Mutating a minibinder against a Nostoc HIT domain protein

The target was a HIT domain-containing protein from an unclassified Nostoc, possibly one domain of a longer chain, and the binder was a 91-residue minibinder.

Target sequence: MTEQHEPCLICERVTLWKNGQNPYFIHEFEHSIFVIGDHQFHRGYSLILLKQHIRELHELPPVIQSALFQEVMLAGKAIVNAFNPWKMNYACYGNGEPHIHWHLFPRYESDPDRKANPWHHVSEFKHHLITSQTAHNLAHKVTEHLSLLITR

Starting design: EDFVVDVDLSGVDFDFDFDADDDLSDEALASLSFNNIIILGDAVEAVMAKHPNAKRGTARFDFPKGIVEVEVTEDDGLVSYQIIKLRKKKR

Backbone model:
């Protein structure tokens, strides 16, 4: 049984979504919530947040591992269609917040140090925080493209 | 620079439960709660609504437990900001 996780930033974001108070919200999948990222140094940066507070991918039942990965893939396709990046980077670490979440970084040919991983310029991320209205506009763009993928 | 404003947010509970050093550290920024991020994003949006033609400005948000200063930029209809001061009040 999952233990209480009061100091978890990911759980806080999921809770705000349940209350209708997450302006970064894109879509609810069966196992995850798809949101626009707080910073947009890489335009279209998004996250997949597992709804339950579980620490490790390998602790999930195999059927949920597979379903979650497919949710990440659908999210990635929607981002590609919305932003037309050169490449997607997908990452699941969790050292700062152990709660399972995926980072989805669109990468562009114009990126500085394009061939480095997305955290090569982590010191610049704090210069590209976005407002709730900007988050809503980006989230809406991704939602439109995701809707086309789901209804096919 | 198109505005410099001070905004009284004494009724807003921004969480300063981190190391009280008054400089902008990556650890303090990384530990901001998502509720804090929403509060700042909404506050910046409110400032920009009062300055509809501004491309750049500075805002100081005065919370009960601390001060947050931001630089705000608007580029091609997209508003973004940078935290330039994050300081817990000593009480």
């Amino acid at each position: 049984m999952t233990e209480q996780h009061e100091p978890c930033l990911i759980c806080e974001r999921v809770t705000l979504w349940k209350n209708g108070q997450n302006p970064y919200f894109i879509h609810e999948f069966e196992h995850s919530i798809f949101v626009i990222g707080d910073h947009q140094f890489h335009r279209g940066y998004s996250l997949i947040l597992l709804k339950q507070h579980i620490r490790e991918l390998h602790e999930l039942p195999p059927v949920i591992q597979s379903a979650l990965f497919q949710e990440v893939m659908l999210a990635g396709k929607a981002i590609v269609n919305a932003f037309n990046p050169w490449k997607m980077n997908y990452a699941c670490y969790g050292n700062g917040e152990p709660h399972i979440h995926w980072h989805l970084f669109p990468r562009y040919e114009s990126d500085p140090d394009r061939k480095a991983n997305p955290w090569h310029h982590v010191s610049e991320f704090k210069h590209h925080l976005i407002t709730s209205q900007t988050a809503h506009n980006l989230a809406h763009k991704v939602t439109e493209h995701l809707s086309l993928l789901i209804t096919r | 620079e198109d505005f410099v404003v001070d905004v009284d947010l004494s009724g807003v509970d921004f969480d300063f439960d981190f190391d009280a050093d008054d400089d902008l550290s990556d650890e303090a920024l990384a530990s901001l709660s998502f509720n804090n991020i929403i509060i700042l994003g909404d506050a910046v949006e409110a400032v920009m609504a009062k300055h509809p033609n501004a491309k750049r400005g500075t805002a100081r948000f005065d919370f009960p437990k601390g001060i947050v200063e931001v630089e705000v930029t608007e580029d091609d209809g997209l508003v973004s900001y940078q935290i330039i001061k994050l300081r817990k009040k000593k009480r």

The site had two main parts. One comprised the target's helical residues E12, R13 and L16 and nearby loop residues such as P23 and Y24, which faced the binder's helix 2. The other ran from target K126 to T134, a loop flanked by helices, and met the binder's strand 4 along with parts of helices 1 and 2.

All structures and effects on binding described here were computed predictions, not measurements. Each trial mutated the best design so far and was compared with it.

1. The Y81F variant showed better predicted binding. On binder strand 4, both rings lay against target L129 and I130, and the backbone hydrogen bond to L129 persisted. Removing the hydroxyl may have suited these nonpolar neighbours, although the local contacts did not explain the gain. Elsewhere, binder D76 gained a salt bridge to target R43, while binder F34 and I37 each lost a contact. Y81F was carried forward.

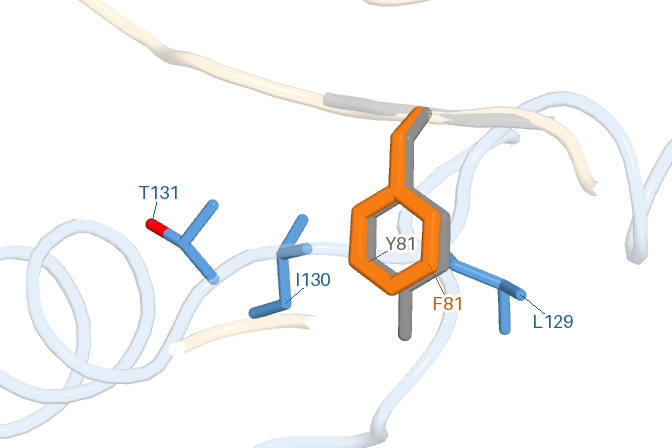
Binder mutation Y81F beside target L129, I130 and T131, with the old side chain gray, the new one orange and target residues blue. Dashes in these pictures mark polar contacts in a single prediction; the text follows the consensus of the predictions, so the two can differ.

2. Following F34Y and N35Y, modelled affinity increased. Both sat in binder helix 2 and kept their backbone hydrogen bonds to target E12. Y34 retained contact with target R13 and D38, exchanged Y24 for L9 and E12, and added a hydrogen bond to R13. Y35 added packing against target E12 and L16, and binder I38 also reached L16. Tyrosine's mix of broad ring and polar tip plausibly suited this partly charged surface, but neither mutation could be credited alone. Both were kept.

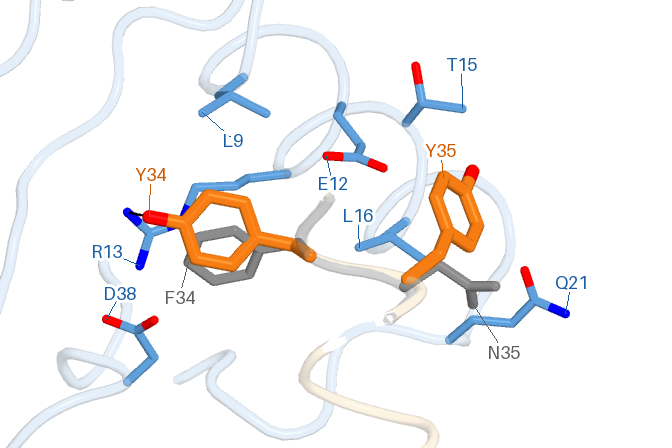
Binder mutations F34Y and N35Y with target L9, E12, R13, L16 and D38.

3. For I38H, the prediction was that binding deteriorated sharply. In binder helix 2, isoleucine had nestled against target L16, P23 and Y24. Histidine kept only P23 and formed a hydrogen bond to target S132. That bond apparently could not compensate for lost cover over a hydrophobic patch. I38 was retained.

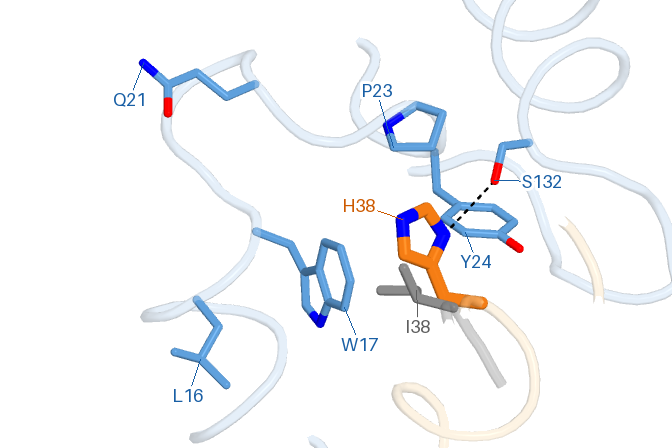
Binder mutation I38H with target L16, P23, Y24 and S132.

4. The L32R variant showed poorer computed binding. Both side chains at this binder loop position merely grazed target L9. Binder S33 gained a hydrogen bond to target E12, but Y35 lost its own, and binder D26 and L29 lost their contacts with target K126. The cost therefore seemed indirect, perhaps a shift of the loop and neighbouring helices. The mutation was dropped.

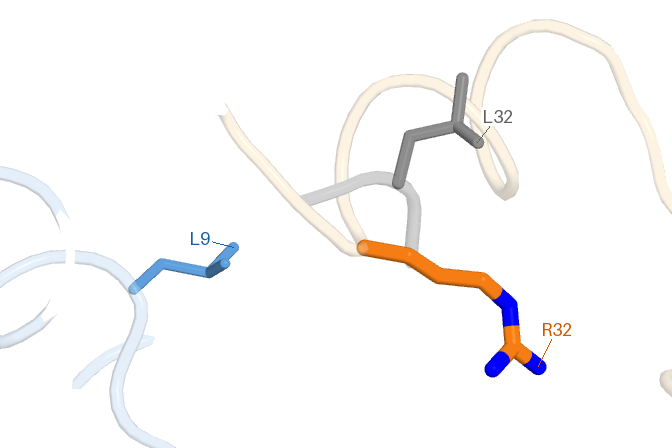
Binder mutation L32R near target L9.

5. After Y35L, predicted affinity was about the same. Leucine preserved helix 2's backbone hydrogen bond to target E12 but gave up the ring's packing on E12 and L16, and binder I38 also lost contact with L16. Those contacts seemed dispensable in this setting. With no clear gain, Y35 stayed.

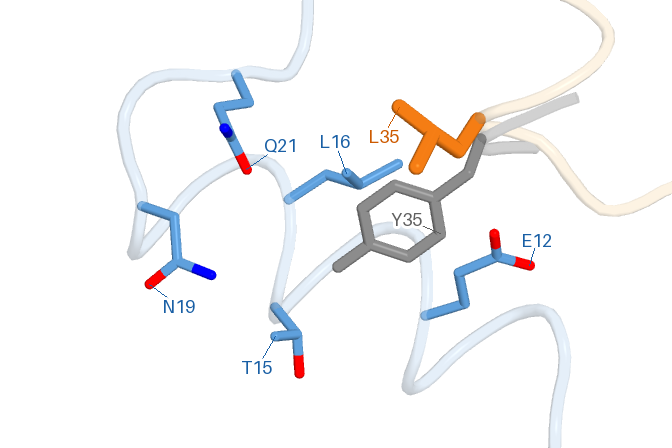
Binder mutation Y35L with target E12, T15 and L16.

6. With S33E and I38S, modelled binding deteriorated greatly. In the binder loop, E33 packed against target L9 but brought a negative charge close to target E12. In helix 2, the small, polar S38 lost target L16 and only brushed P23 and Y24. Binder Y34 also shifted, losing both hydrogen bonds. Charge repulsion and lost hydrophobic packing were both plausible causes, the latter echoing I38H. Neither mutation was kept.

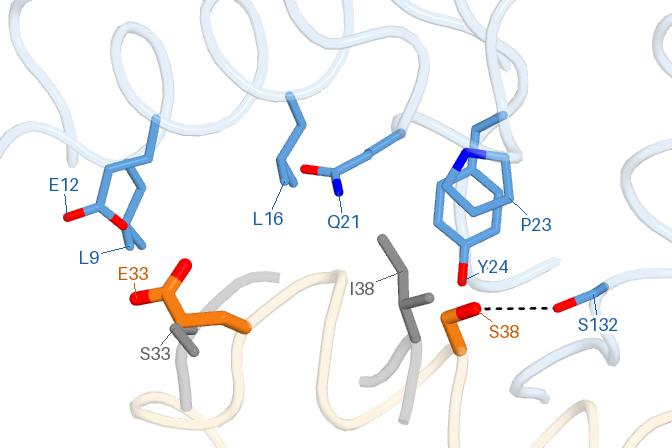
Binder mutations S33E and I38S with target L9, E12, L16, P23 and Y24.

7. The Y35D and F81Y variant showed far poorer predicted binding. In helix 2, D35 lost the backbone hydrogen bond and packing with target E12 and scarcely reached L16, possibly because the two acidic side chains repelled each other. On strand 4, Y81 kept target L129 and I130 but lacked the T131 contact that F81 made in the best design so far. Undoing the mutation from trial 1 probably contributed, though the shares could not be separated. Both were discarded.

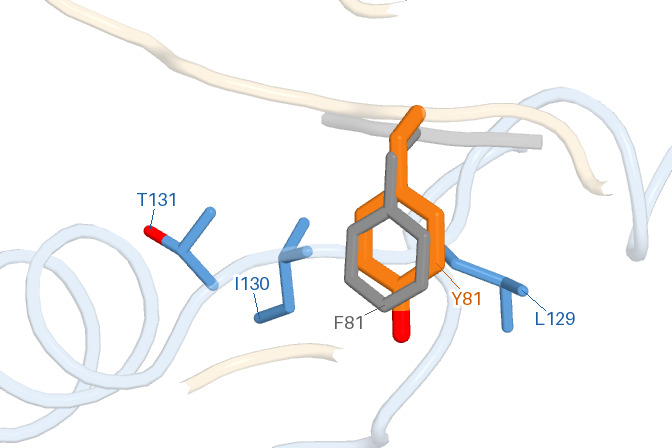
Binder mutation F81Y with target L129, I130 and T131.

8. Following F81I, computed affinity decreased. Isoleucine kept strand 4's backbone pairing with target L129 and packed on L129 and T131, but missed I130. Binder D26, Y35 and S80 also lost contacts, while I37 gained one. Hydrophobicity alone appeared insufficient here without the reach of a ring. F81 remained.

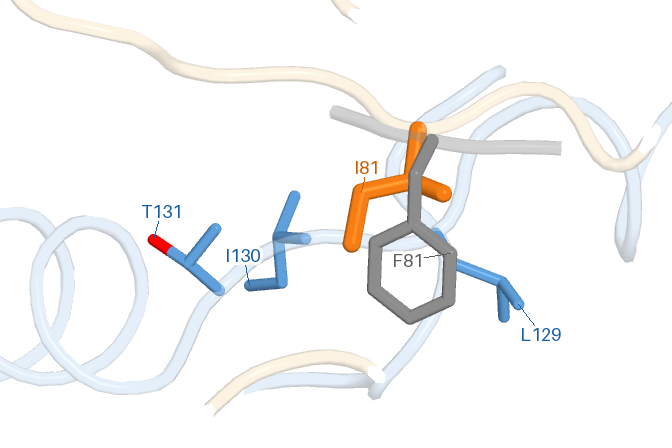
Binder mutation F81I with target L129, I130 and T131.

9. For E45Q, binding was predicted to hold steady. Glutamine in binder helix 2 reproduced glutamate's hydrogen bond to target T131 and its packing against Q133. Because these partners were uncharged, an amide of similar length could apparently do the same job. E45 was left in place.

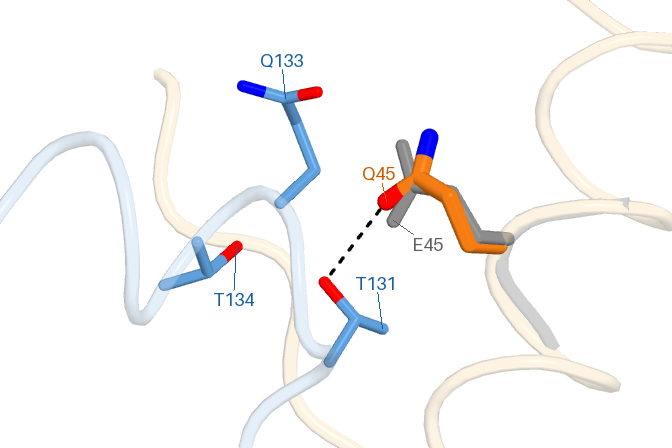
Binder mutation E45Q with target T131, Q133 and T134.

10. The Y34V variant showed essentially unchanged modelled binding. Valine in helix 2 lost the hydrogen bond to target R13 and the contacts with L9 and D38. It kept the backbone bond to E12 and packed against E12, R13, L16 and Y24. The new nonpolar contacts may have offset these losses and others at binder Y35 and I38. The mutation was not adopted.

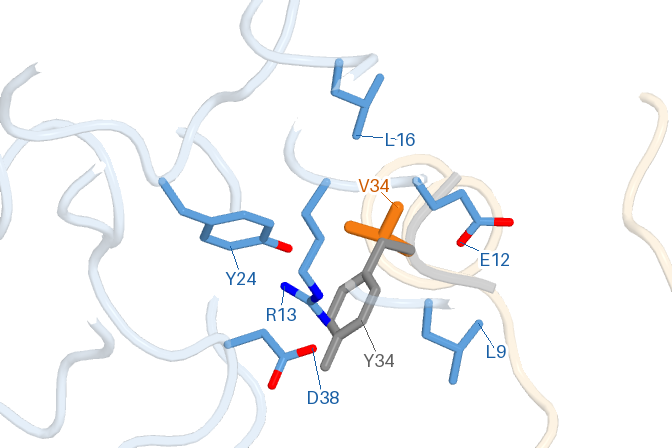
Binder mutation Y34V with target L9, E12, R13, L16, Y24 and D38.

11. After Y35V and I37H, both in binder helix 2, predicted affinity decreased. V35 kept tyrosine's contacts with target E12 and L16. I37 had only skimmed target Y24 and D38, whereas H37 rested against L129. Binder Y34 lost target L9, and binder I38 lost L16. The latter loss had been tolerated in trials 5 and 10, so the contacts gave no clear explanation. Neither mutation was kept.

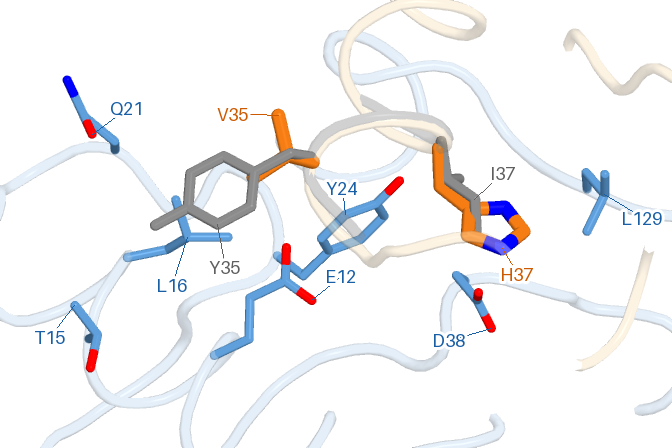
Binder mutations Y35V and I37H with target E12, L16, Y24, D38 and L129.

12. With F81V, computed binding deteriorated. Valine retained strand 4's backbone hydrogen bond and packing with target L129 but reached neither I130 nor T131. As with F81I, binder Y35 lost its bond to target E12 and binder S80 lost contact with target H128. A short side chain seemed unable to span this loop, and F81 stayed.

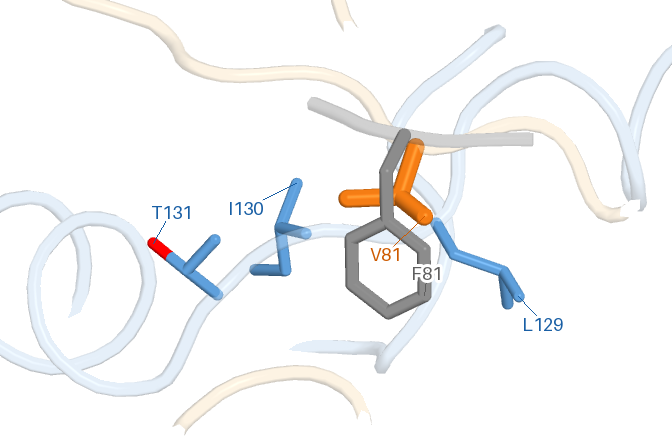
Binder mutation F81V with target L129, I130 and T131.

13. The L29F and F81V variant showed poorer predicted binding. In binder helix 1, F29 extended leucine's contact with target K126 to include F125 and L129. V81 again lost target I130 and T131. The result resembled F81V alone, suggesting that extra packing from helix 1 could not replace the ring on strand 4. Both were dropped.

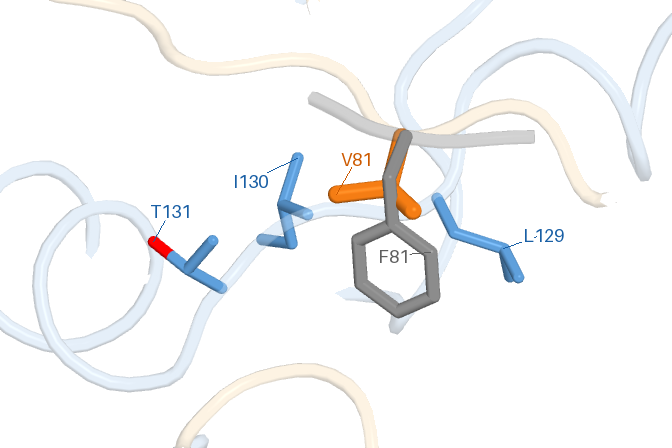
Binder mutation F81V, from the pair with L29F, beside target L129, I130 and T131.

14. Following L78F, modelled affinity increased. On binder strand 4, leucine had touched target R43 and T134. Phenylalanine kept both and added Q40, I130 and L138. The larger ring probably filled a recess lined by nonpolar side chains and the hydrocarbon portions of polar ones. The gain came despite loss of the salt bridge between binder D26 and target K126. L78F was carried forward.

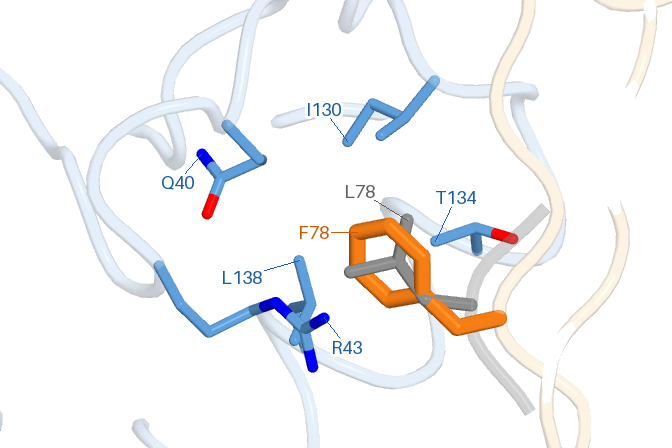
Binder mutation L78F with target Q40, R43, I130, T134 and L138.

15. For L29F and Y34N, predicted binding held roughly steady. F29 in helix 1 added target L129 to its K126 contact. N34 in helix 2 gave up packing on target L9 and D38 but hydrogen-bonded to E12, R13 and the backbone of L9, and binder D26 regained its salt bridge. Together with Y34V, this suggested that position 34 accepted either polar or nonpolar contacts, although F29 could have masked a cost. Neither mutation was adopted.

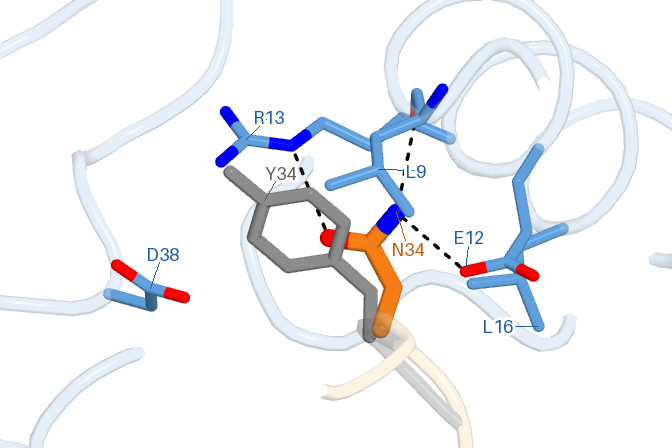
Binder mutation Y34N with target L9, E12, R13 and D38.

16. The D13E and V79I variant showed little change in computed binding. Binder loop position 13 made no lasting target contact with either residue. On strand 4, I79 matched valine's packing on target T131 and its backbone hydrogen bond to T134. The salt bridge from binder D26 to target K126 returned without evident benefit, suggesting that it mattered little. The best design so far was unchanged.

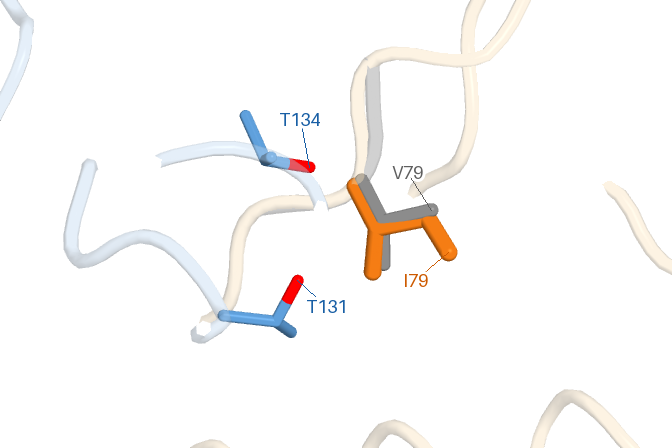
Binder mutation V79I with target T131 and T134.

17. After V79L and F81L, both on binder strand 4, predicted affinity decreased. L79 preserved the contacts with target T131 and T134, while L81 kept L129 but lost I130 and T131. New hydrogen bonds from binder E45 to the backbone of target S132 and Q133 did not make up the difference. The earlier aliphatic replacements made F81L the likelier cause, though it was not tested alone. Both were discarded.

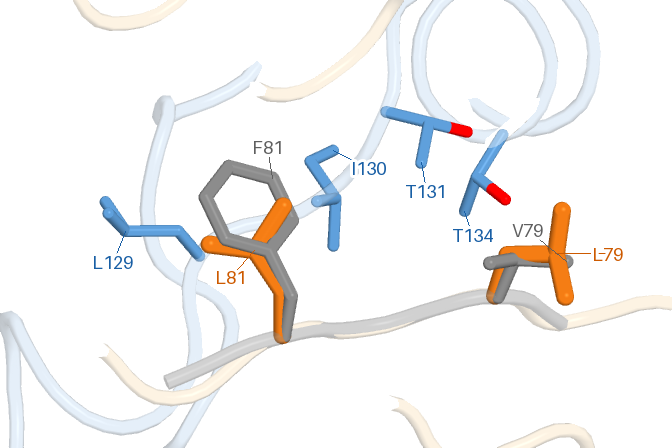
Binder mutations V79L and F81L with target L129, I130, T131 and T134.

18. With I38R and F78D, modelled binding deteriorated severely. In helix 2, R38 hydrogen-bonded to the backbone of target Q21 and kept P23 but lost L16 and Y24. On strand 4, D78 formed a salt bridge with target R43 and kept T134 but lost Q40, I130 and L138. Binder Y35 also lost its packing. The new polar bonds seemed a poor exchange for nonpolar contact at two sites, though neither mutation was isolated. Both were rejected.

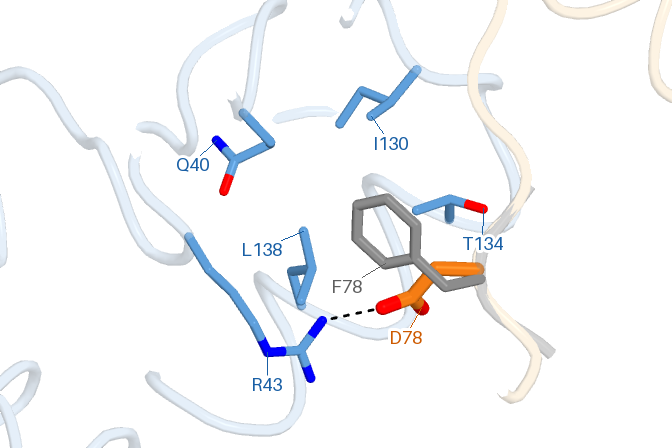
Binder mutation F78D with target Q40, R43, I130, T134 and L138.

The best design overall came from trial 14 and carried F34Y, N35Y, L78F and Y81F. It was predicted to bind far better than the starting design, with a confidently modelled interface.

Final design: EDFVVDVDLSGVDFDFDFDADDDLSDEALASLSYYNIIILGDAVEAVMAKHPNAKRGTARFDFPKGIVEVEVTEDDGFVSFQIIKLRKKKR

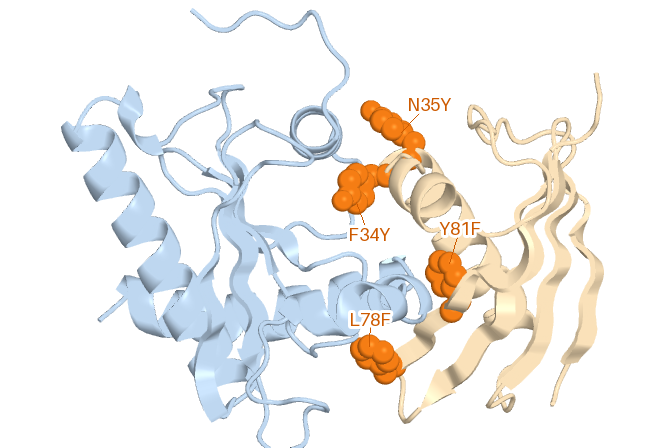
The final complex, with the target pale blue, the binder pale orange and the side chains that differ from the start shown as orange spheres.

For this target, the predictions favored nonpolar packing at three binder positions. These were isoleucine at 38 against target L16, P23 and Y24, phenylalanine at 78 reaching I130 and L138, and phenylalanine at 81 across L129 to T131. Backbone hydrogen bonds from binder 79 and 81 to target T134 and L129 accompanied that packing, as did contacts from binder Q82 and I83 to target H127 and L129.

The tyrosine pair at binder 34 and 35 was favored over the starting residues, but there was latitude: valine at 34 or leucine at 35 did about as well. Binder 45 accepted glutamate or glutamine as a hydrogen-bond partner for target T131, and 79 accepted valine or isoleucine.

The predictions disfavored polar or charged residues at binder 38, aliphatic residues or tyrosine at 81, and arginine at 32. Acidic residues at 33 and 35, near target E12, and at 78 also looked best avoided, although each was tried only alongside another mutation. At this site, preserving hydrophobic packing was expected to matter more than adding a hydrogen bond or salt bridge.